# Substitutions in an antibody Fv against a Bacillales thioesterase

Target, a thioesterase from Bacillales: MEDVLEIVVRSTEIDVNGHVNNAKYLEYLEWGREGWYEKADLPYDKFLNMGIQTVTVNININYRKECRQNDQLSIITRPEKVGRNSYVLLQEIFNQHGVKCADALITCVAMDAETRKSREVPDELRALFN

Starting Fv, with VH and VL each numbered sequentially: VH: EVQLVQSGAEVKKPGESLKISCKGSGYTSTLYAIGWVRQMPGKGLEWMGIIFVQYGVAYYSPSFQGQVTISADKSITTAYLQWSSLKASDTAMYYCARMDLTSDAGFEHWGQGTLVTVSS VL: DIVMTQTPLSSPVTLGQPASISCRSSQSLTDFFGYIDLYWLQQRPGQPPRLLIYEASNRLSGVPDRFSGSGAGTDFTLKISRVEAEDVGVYYCMQSLHEPITFGGGTKVEIK

Backbone model:
Amino acid sequence: MEDVLEIVVRSTEIDVNGHVNNAKYLEYLEWGREGWYEKADLPYDKFLNMGIQTVTVNININYRKECRQNDQLSIITRPEKVGRNSYVLLQEIFNQHGVKCADALITCVAMDAETRKSREVPDELRALFN
Amino acid sequence: EVQLVQSGAEVKKPGESLKISCKGSGYTSTLYAIGWVRQMPGKGLEWMGIIFVQYGVAYYSPSFQGQVTISADKSITTAYLQWSSLKASDTAMYYCARMDLTSDAGFEHWGQGTLVTVSS
Amino acid sequence: DIVMTQTPLSSPVTLGQPASISCRSSQSLTDFFGYIDLYWLQQRPGQPPRLLIYEASNRLSGVPDRFSGSGAGTDFTLKISRVEAEDVGVYYCMQSLHEPITFGGGTKVEIK
């Protein structure tokens, strides 16, 4: 299951040279993941009621093209692979011209909220990978 | 092999609506965009806009925003360019082009063009 | 809008001789990461445009090696080392760094 988040780059996201700050790309990706979980009917409070947290443990990002003020970005989030206790999301950012600005592999772990130990990826989340 | 086949030439009167199509085949990826380019008689190329077909998200060049509608039906790999009310100045050749979003090569594949003639 | 200026407007060339087409942009086409958003298109008579070169210098698969692109910043060149009859047509540069996408006015290559 895929999700797309559309945003417009604002002036407050720009450094003095008119470029989006590298850390801001990670925020765009985080917003994209929030949208993906919402679309999957797995918002944070549902995970909390299940006694589960999802924790990002690695982000491998490639910065390919600059993003500029007033660019219209599509942040795409897709399930990539799922293991026993972990899963990987693929995220990509495209601008309004179809140019890929960034891509990232986001490695996440399912954790038991009470014990703080890793646990099996819940079936509701696992079902999104296939 | 990727191919784009556009709908046939159209002869229309000012004020009429029109929807032209760009049907693709031979795709190896579902992550692609279709762009639209206008070429007025004896003139160069003008960018109109693009649609991310998988997601149904369209972006327009400012001079075409509100002038045309770009849409797609991903189930039949077809993109559309549509006018609600044609003007004589819309007389032109219209090309579609496909970009594989998993590649850096840009718009590798082009349709044969659709000639639209708008006259009284 | 970014203006893309091509010279010459017409390039009559003897068969087998080289041709050189210039494209100058009103602003740099090199982004912060060093990516160059410059493309070259060929339009043969009566045919749709065809992508030849992306990122200023990368030939698309299937494009003959007699075509080469070069340049950075604001100045770009497409060269045809030995013009063949099938190379007759109009060549356009295109930029996609700045909104909106813009094309050069075209350079007509013809056999004299």

All structures and binding outcomes described here were predicted computationally, and none was measured.

## Round 1

From what the model said, VH Y59R with VL Y35K likely diminished binding. In the starting design, VH Y59 lay against target Q72 and Q96 and hydrogen-bonded to S74, while VL Y35 rested on target K65. The variant could not be placed reliably. A lysine beside target K65 may have been repelled, but the two effects were not separated.

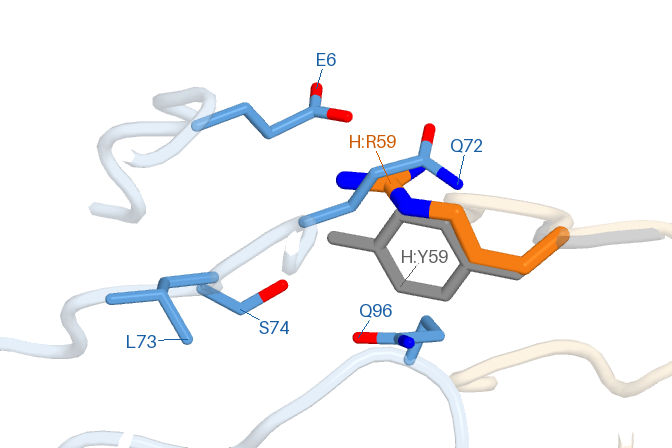
VH Y59R overlaid on the earlier pose, with the old side chain gray, the new one orange and target residues, including Q72, S74 and Q96, blue. Only one of the repeated predictions is pictured each time, with dashes for its possible hydrogen bonds; the text follows the consensus of the predictions, so the two can differ.

## Round 2

VH F52Y was predicted to weaken binding to the target. The phenylalanine had sat against target S74, F94 and G98. Tyrosine adds only a hydroxyl, which may have lacked room or a polar partner, although no dependable pose was available to confirm this.

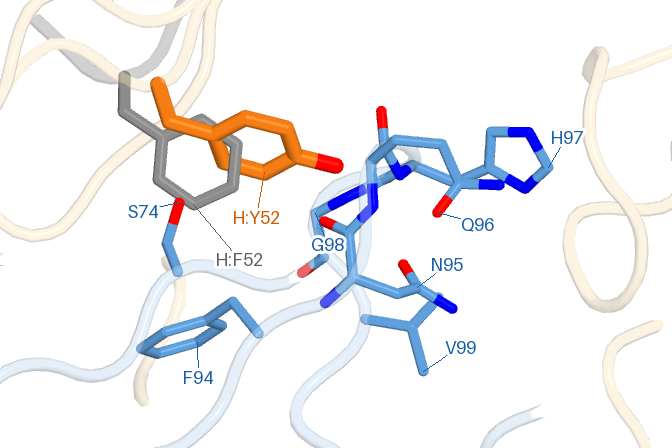
VH F52Y overlaid on the earlier pose, near target S74, F94 and G98.

## Round 3

Were the binder to take on VL F32I/F33V/L97Y, the predicted result would be a loss of binding. VL F32 had contacted target H19, VL F33 had covered target Y63 and K65, and all three original residues had touched target E66. The new contacts were uncertain, but replacing two rings with smaller, branched side chains plausibly removed useful packing.

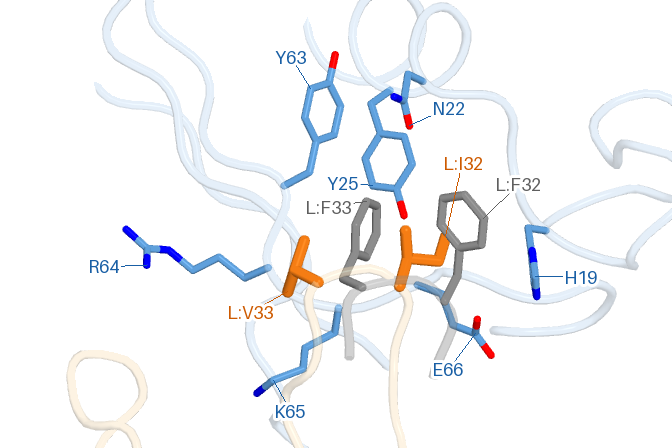
VL F32I/F33V overlaid on the earlier pose, near target H19, Y63, K65 and E66.

## Round 4

Our calculations indicated that VH V57K with VL S96T/I101L disfavored complex formation, so the starting design remained the best so far. VH V57 had touched target E6, while the VL S96 backbone and VL I101 side chain had engaged target H97. Lysine could in principle pair with target E6, but no reliable pose emerged, and the cause of the loss was unresolved.

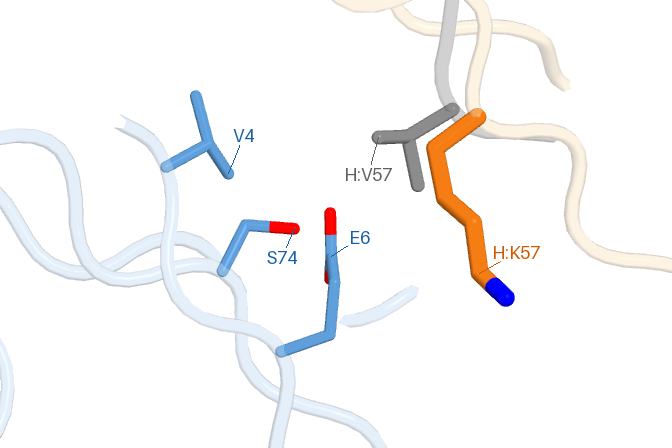
VH V57K with target V4, E6 and S74.

## Round 5

Once VH M99K was in the sequence, predicted affinity was far higher, and the substitution was carried forward. Like methionine, the lysine in CDR-H3 lay against target G98. Additional packing appeared in the other chain, between VL S96 and target H97 and between VL L97 and target R68. Lysine keeps a long aliphatic stem and adds a charged tip, which may have better suited nearby backbone groups, but the contacts did not fully explain so large a gain.

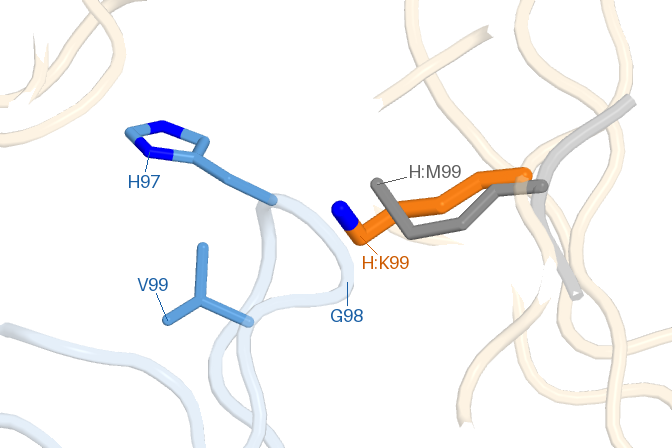
VH M99K with target H97, G98 and V99.

## Round 6

In this binder, VL H98G/E99K boosted predicted binding, and both CDR-L3 substitutions were kept. VL E99 had hydrogen-bonded to target Q96 and H97; the lysine instead bonded to target Q72 and the N70 backbone while lying along Q96. VL residue 98 made only marginal contact before and after. Target H97 gained packing from VH I50 and a hydrogen bond from the VL I101 backbone. The reach of lysine, the flexibility of glycine or both may have seated the loop better.

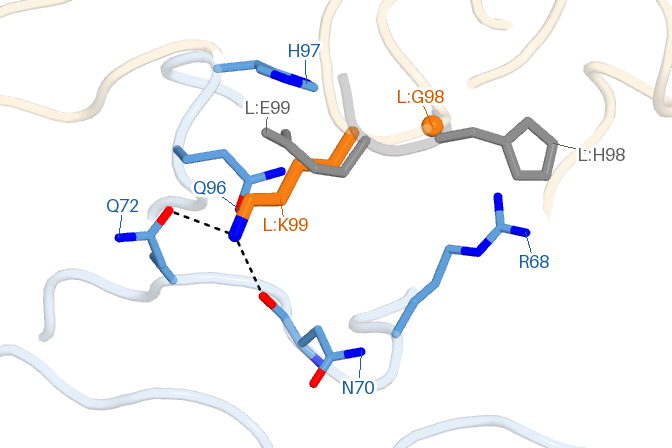
VL H98G/E99K with target N70, Q72, Q96 and H97.

## Round 7

According to the model, VH I50T/Y59N with VL Y35H likely diminished binding greatly. In the best design so far, VH I50 touched target H97, VL Y35 touched target K65, and VH Y59 hydrogen-bonded to target S74 and the L73 backbone while resting on Q72 and Q96. The smaller, more polar replacements may have fallen short of these partners, although their placement was uncertain.

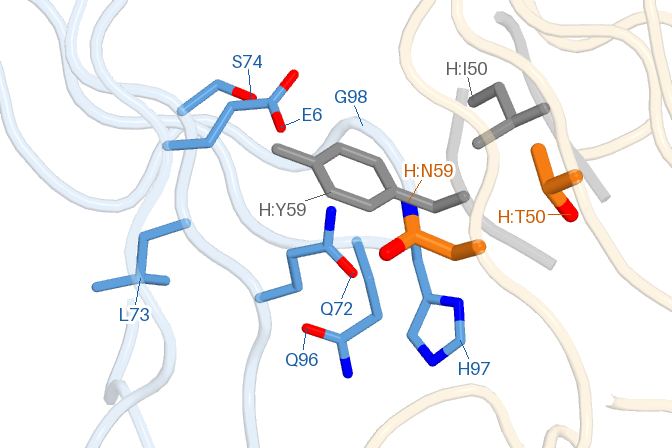
VH I50T/Y59N with target Q72, L73, S74, Q96 and H97.

## Round 8

VH V57Y/Y59L was predicted to weaken binding severely, and the variant had no trustworthy pose. In CDR-H2, VH V57 had fitted against target V4 and E6, where tyrosine may have been too bulky. A leucine side chain at VH 59 could not supply the hydrogen bonds to target L73 and S74. Either change could have caused the loss.

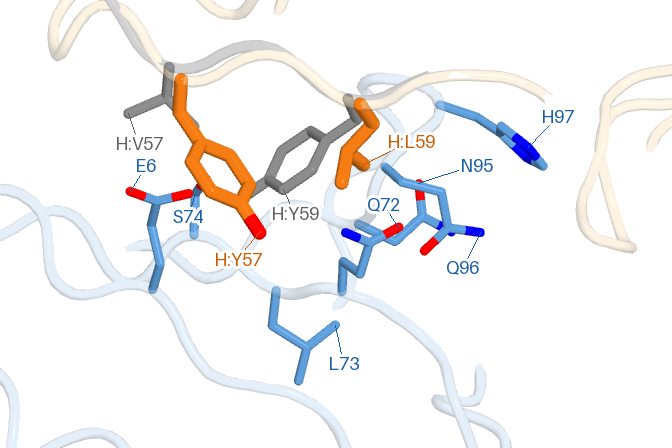
VH V57Y/Y59L overlaid on the earlier pose, near target E6, Q72, L73 and S74.

## Round 9

Were the binder to adopt VH F52L/Y59R with VL Y35N, the expected result would be a large loss of binding. VH R59 formed a salt bridge with target E6 and still met Q72 and Q96, but lost the hydrogen bonds to L73 and S74. VH L52 only grazed target F94 and G98, and VL N35 exchanged packing against target K65 for a bond to the R64 backbone. The new polar contacts apparently did not make up for what was lost with the three rings.

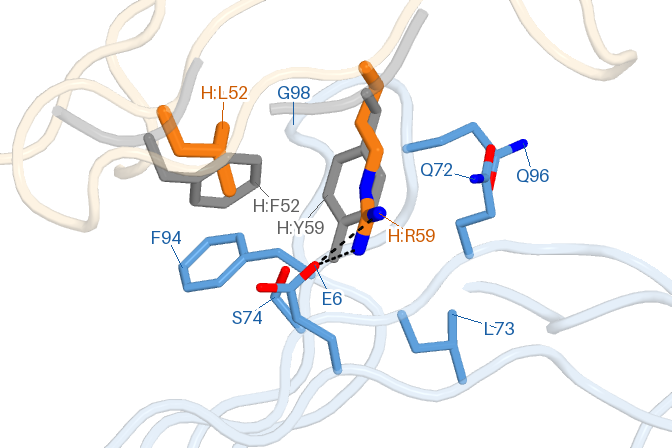
VH F52L/Y59R with target E6, L73, S74, F94 and G98.

## Round 10

Our calculations indicated that VH L31D with VL Y35N/S96N favored complex formation, and this variant became the best design so far. VL N35 hydrogen-bonded to the target R64 backbone while preserving contact with K65. VL N96 bonded to target H97 through its side chain, where serine had used its backbone, and VH K99 gained a bond to the target G98 backbone. VH residue 31 stayed at the fringe, near target R78. The added hydrogen bonds offered a plausible explanation, although no substitution was tested alone.

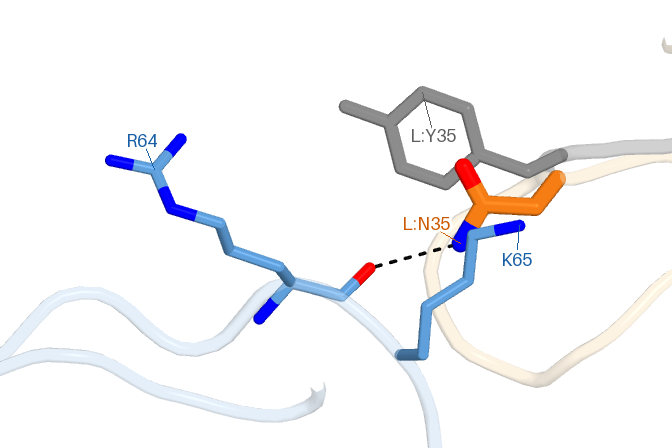
VL Y35N with target R64 and K65.

## Round 11

Once the reversion VL N96S was in the sequence, predicted affinity was essentially unchanged, and asparagine was retained. Serine again bonded to target H97 through its backbone, and VH K99 lost its bond to target G98. These details thus seemed to matter little, suggesting that the previous gain came from VL Y35N, VH L31D or both.

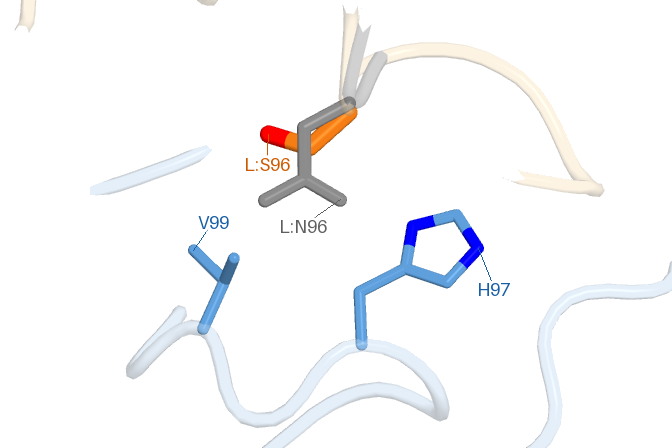
VL N96S with target H97 and V99.

## Round 12

In this binder, VH K99R with VL D37R sharply reduced predicted binding and left the pose undetermined. VL D37 had formed a salt bridge with target K65, so arginine there probably turned attraction into repulsion. At VH 99, the broader guanidinium group may also have fitted poorly against target G98.

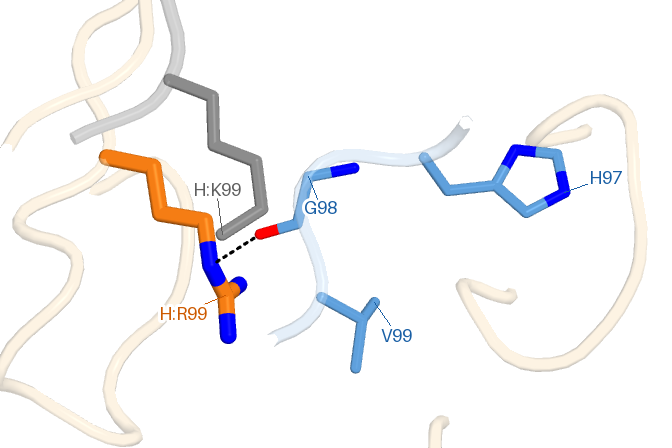
VH K99R with target H97, G98 and V99.

## Round 13

From what the model said, VH Y59R with VL N96S/L97Y likely diminished binding by a wide margin. VH R59 again traded hydrogen bonds to target L73 and S74 for a salt bridge with E6, while VH F52 lost contact with target F94 and VH V57 with target V4. VL Y97 hydrogen-bonded to target E66 and R68, which leucine had simply rested against. Because VL N96S alone had been neutral, the other two substitutions were the likelier causes.

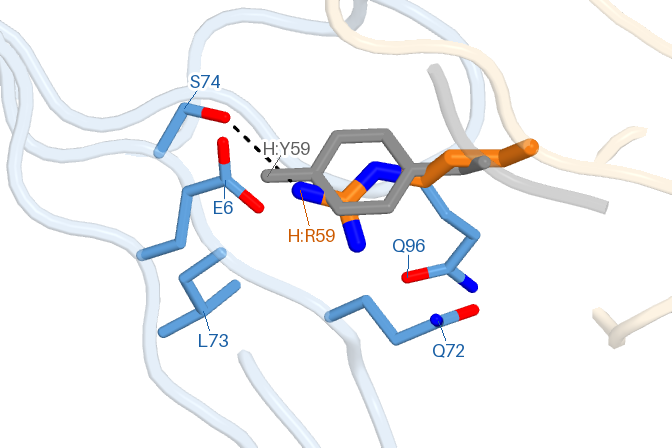
VH Y59R with target E6, Q72, L73, S74 and Q96.

## Round 14

VH D31Q/F52L with VL D37S was predicted to strengthen binding, and all three were carried forward. VH Q31 only brushed target R78 and E92, VH L52 loosened the packing against target F94 and G98, and VL S37 gave up the salt bridge with target K65. Elsewhere, VH Q54 replaced VH Y55 as a hydrogen-bond partner of target E2, with both now lying against it, and VL N96 lost its side-chain bond to target H97. A smaller residue at VH 52 may have let CDR-H2 settle differently, but the contacts did not clearly explain the gain.

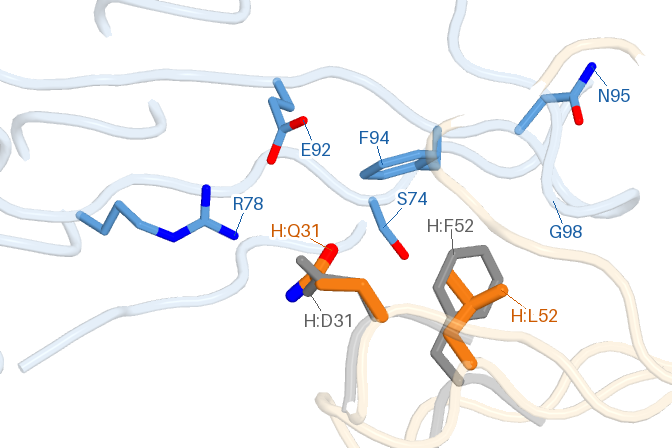
VH D31Q/F52L with target R78, E92, F94 and G98.

## Round 15

Were the binder to take on VH Y59R/D104E with VL N96T, the computed result would be a large loss of binding, so the variant was set aside. VH R59 once more reached target E6 at the expense of the bonds to L73 and S74. VH E104 lost the salt bridge that aspartate had made with target K65, suggesting that length mattered as well as charge. VL T96 scarcely met target H97, which also lost its bond to the VL I101 backbone.

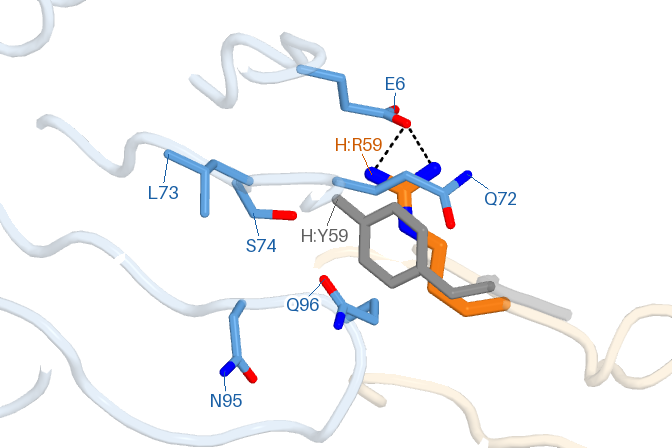
VH Y59R with target E6, Q72, L73, S74, N95 and Q96.

## Final design and target preferences

The best design overall came from round 14 and was predicted to bind far better than the start, with a confidently modelled interface. It carried VH L31Q/F52L/M99K and VL Y35N/D37S/S96N/H98G/E99K.

Final sequence: VH: EVQLVQSGAEVKKPGESLKISCKGSGYTSTQYAIGWVRQMPGKGLEWMGIILVQYGVAYYSPSFQGQVTISADKSITTAYLQWSSLKASDTAMYYCARKDLTSDAGFEHWGQGTLVTVSS VL: DIVMTQTPLSSPVTLGQPASISCRSSQSLTDFFGNISLYWLQQRPGQPPRLLIYEASNRLSGVPDRFSGSGAGTDFTLKISRVEAEDVGVYYCMQNLGKPITFGGGTKVEIK

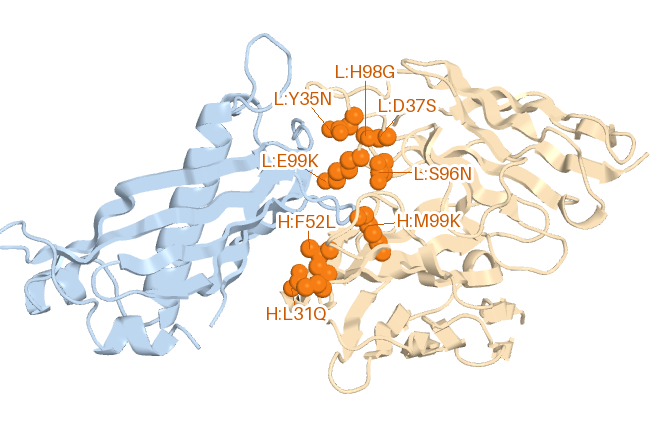
The final complex, with the target pale blue, the binder pale orange and side chains that differ from the start as orange spheres.

The predictions most clearly favored lysine at VH 99, against target G98 and V99, the only gain traced to a single substitution. They also favored tyrosine at VH 59, which combined packing against target Q72 and Q96 with hydrogen bonds to L73 and S74. Every variant that replaced it fared worse, although each carried other changes.

Around target R64 to E66, the favored design had aromatic rings at VL 32 and 33, asparagine at VL 35, and acidic VH D104 and VL E55 paired with target K65. The salt bridge from VL 37 was dispensable in that setting. Target H97 was flanked by aliphatic VH I50 and VL I101, with asparagine and serine serving about equally at VL 96. Glycine at VL 98 and lysine at VL 99 were favored as a pair, the lysine reaching target N70 and Q72.

The predictions argued against tyrosine at VH 52, where leucine was tolerated. On the weaker evidence of combined substitutions, they also disfavored positive charges at VL 35 or 37 beside target K65, large side chains at VH 57, threonine at VL 96, and trading the hydrogen bonds of VH Y59 for a salt bridge with target E6.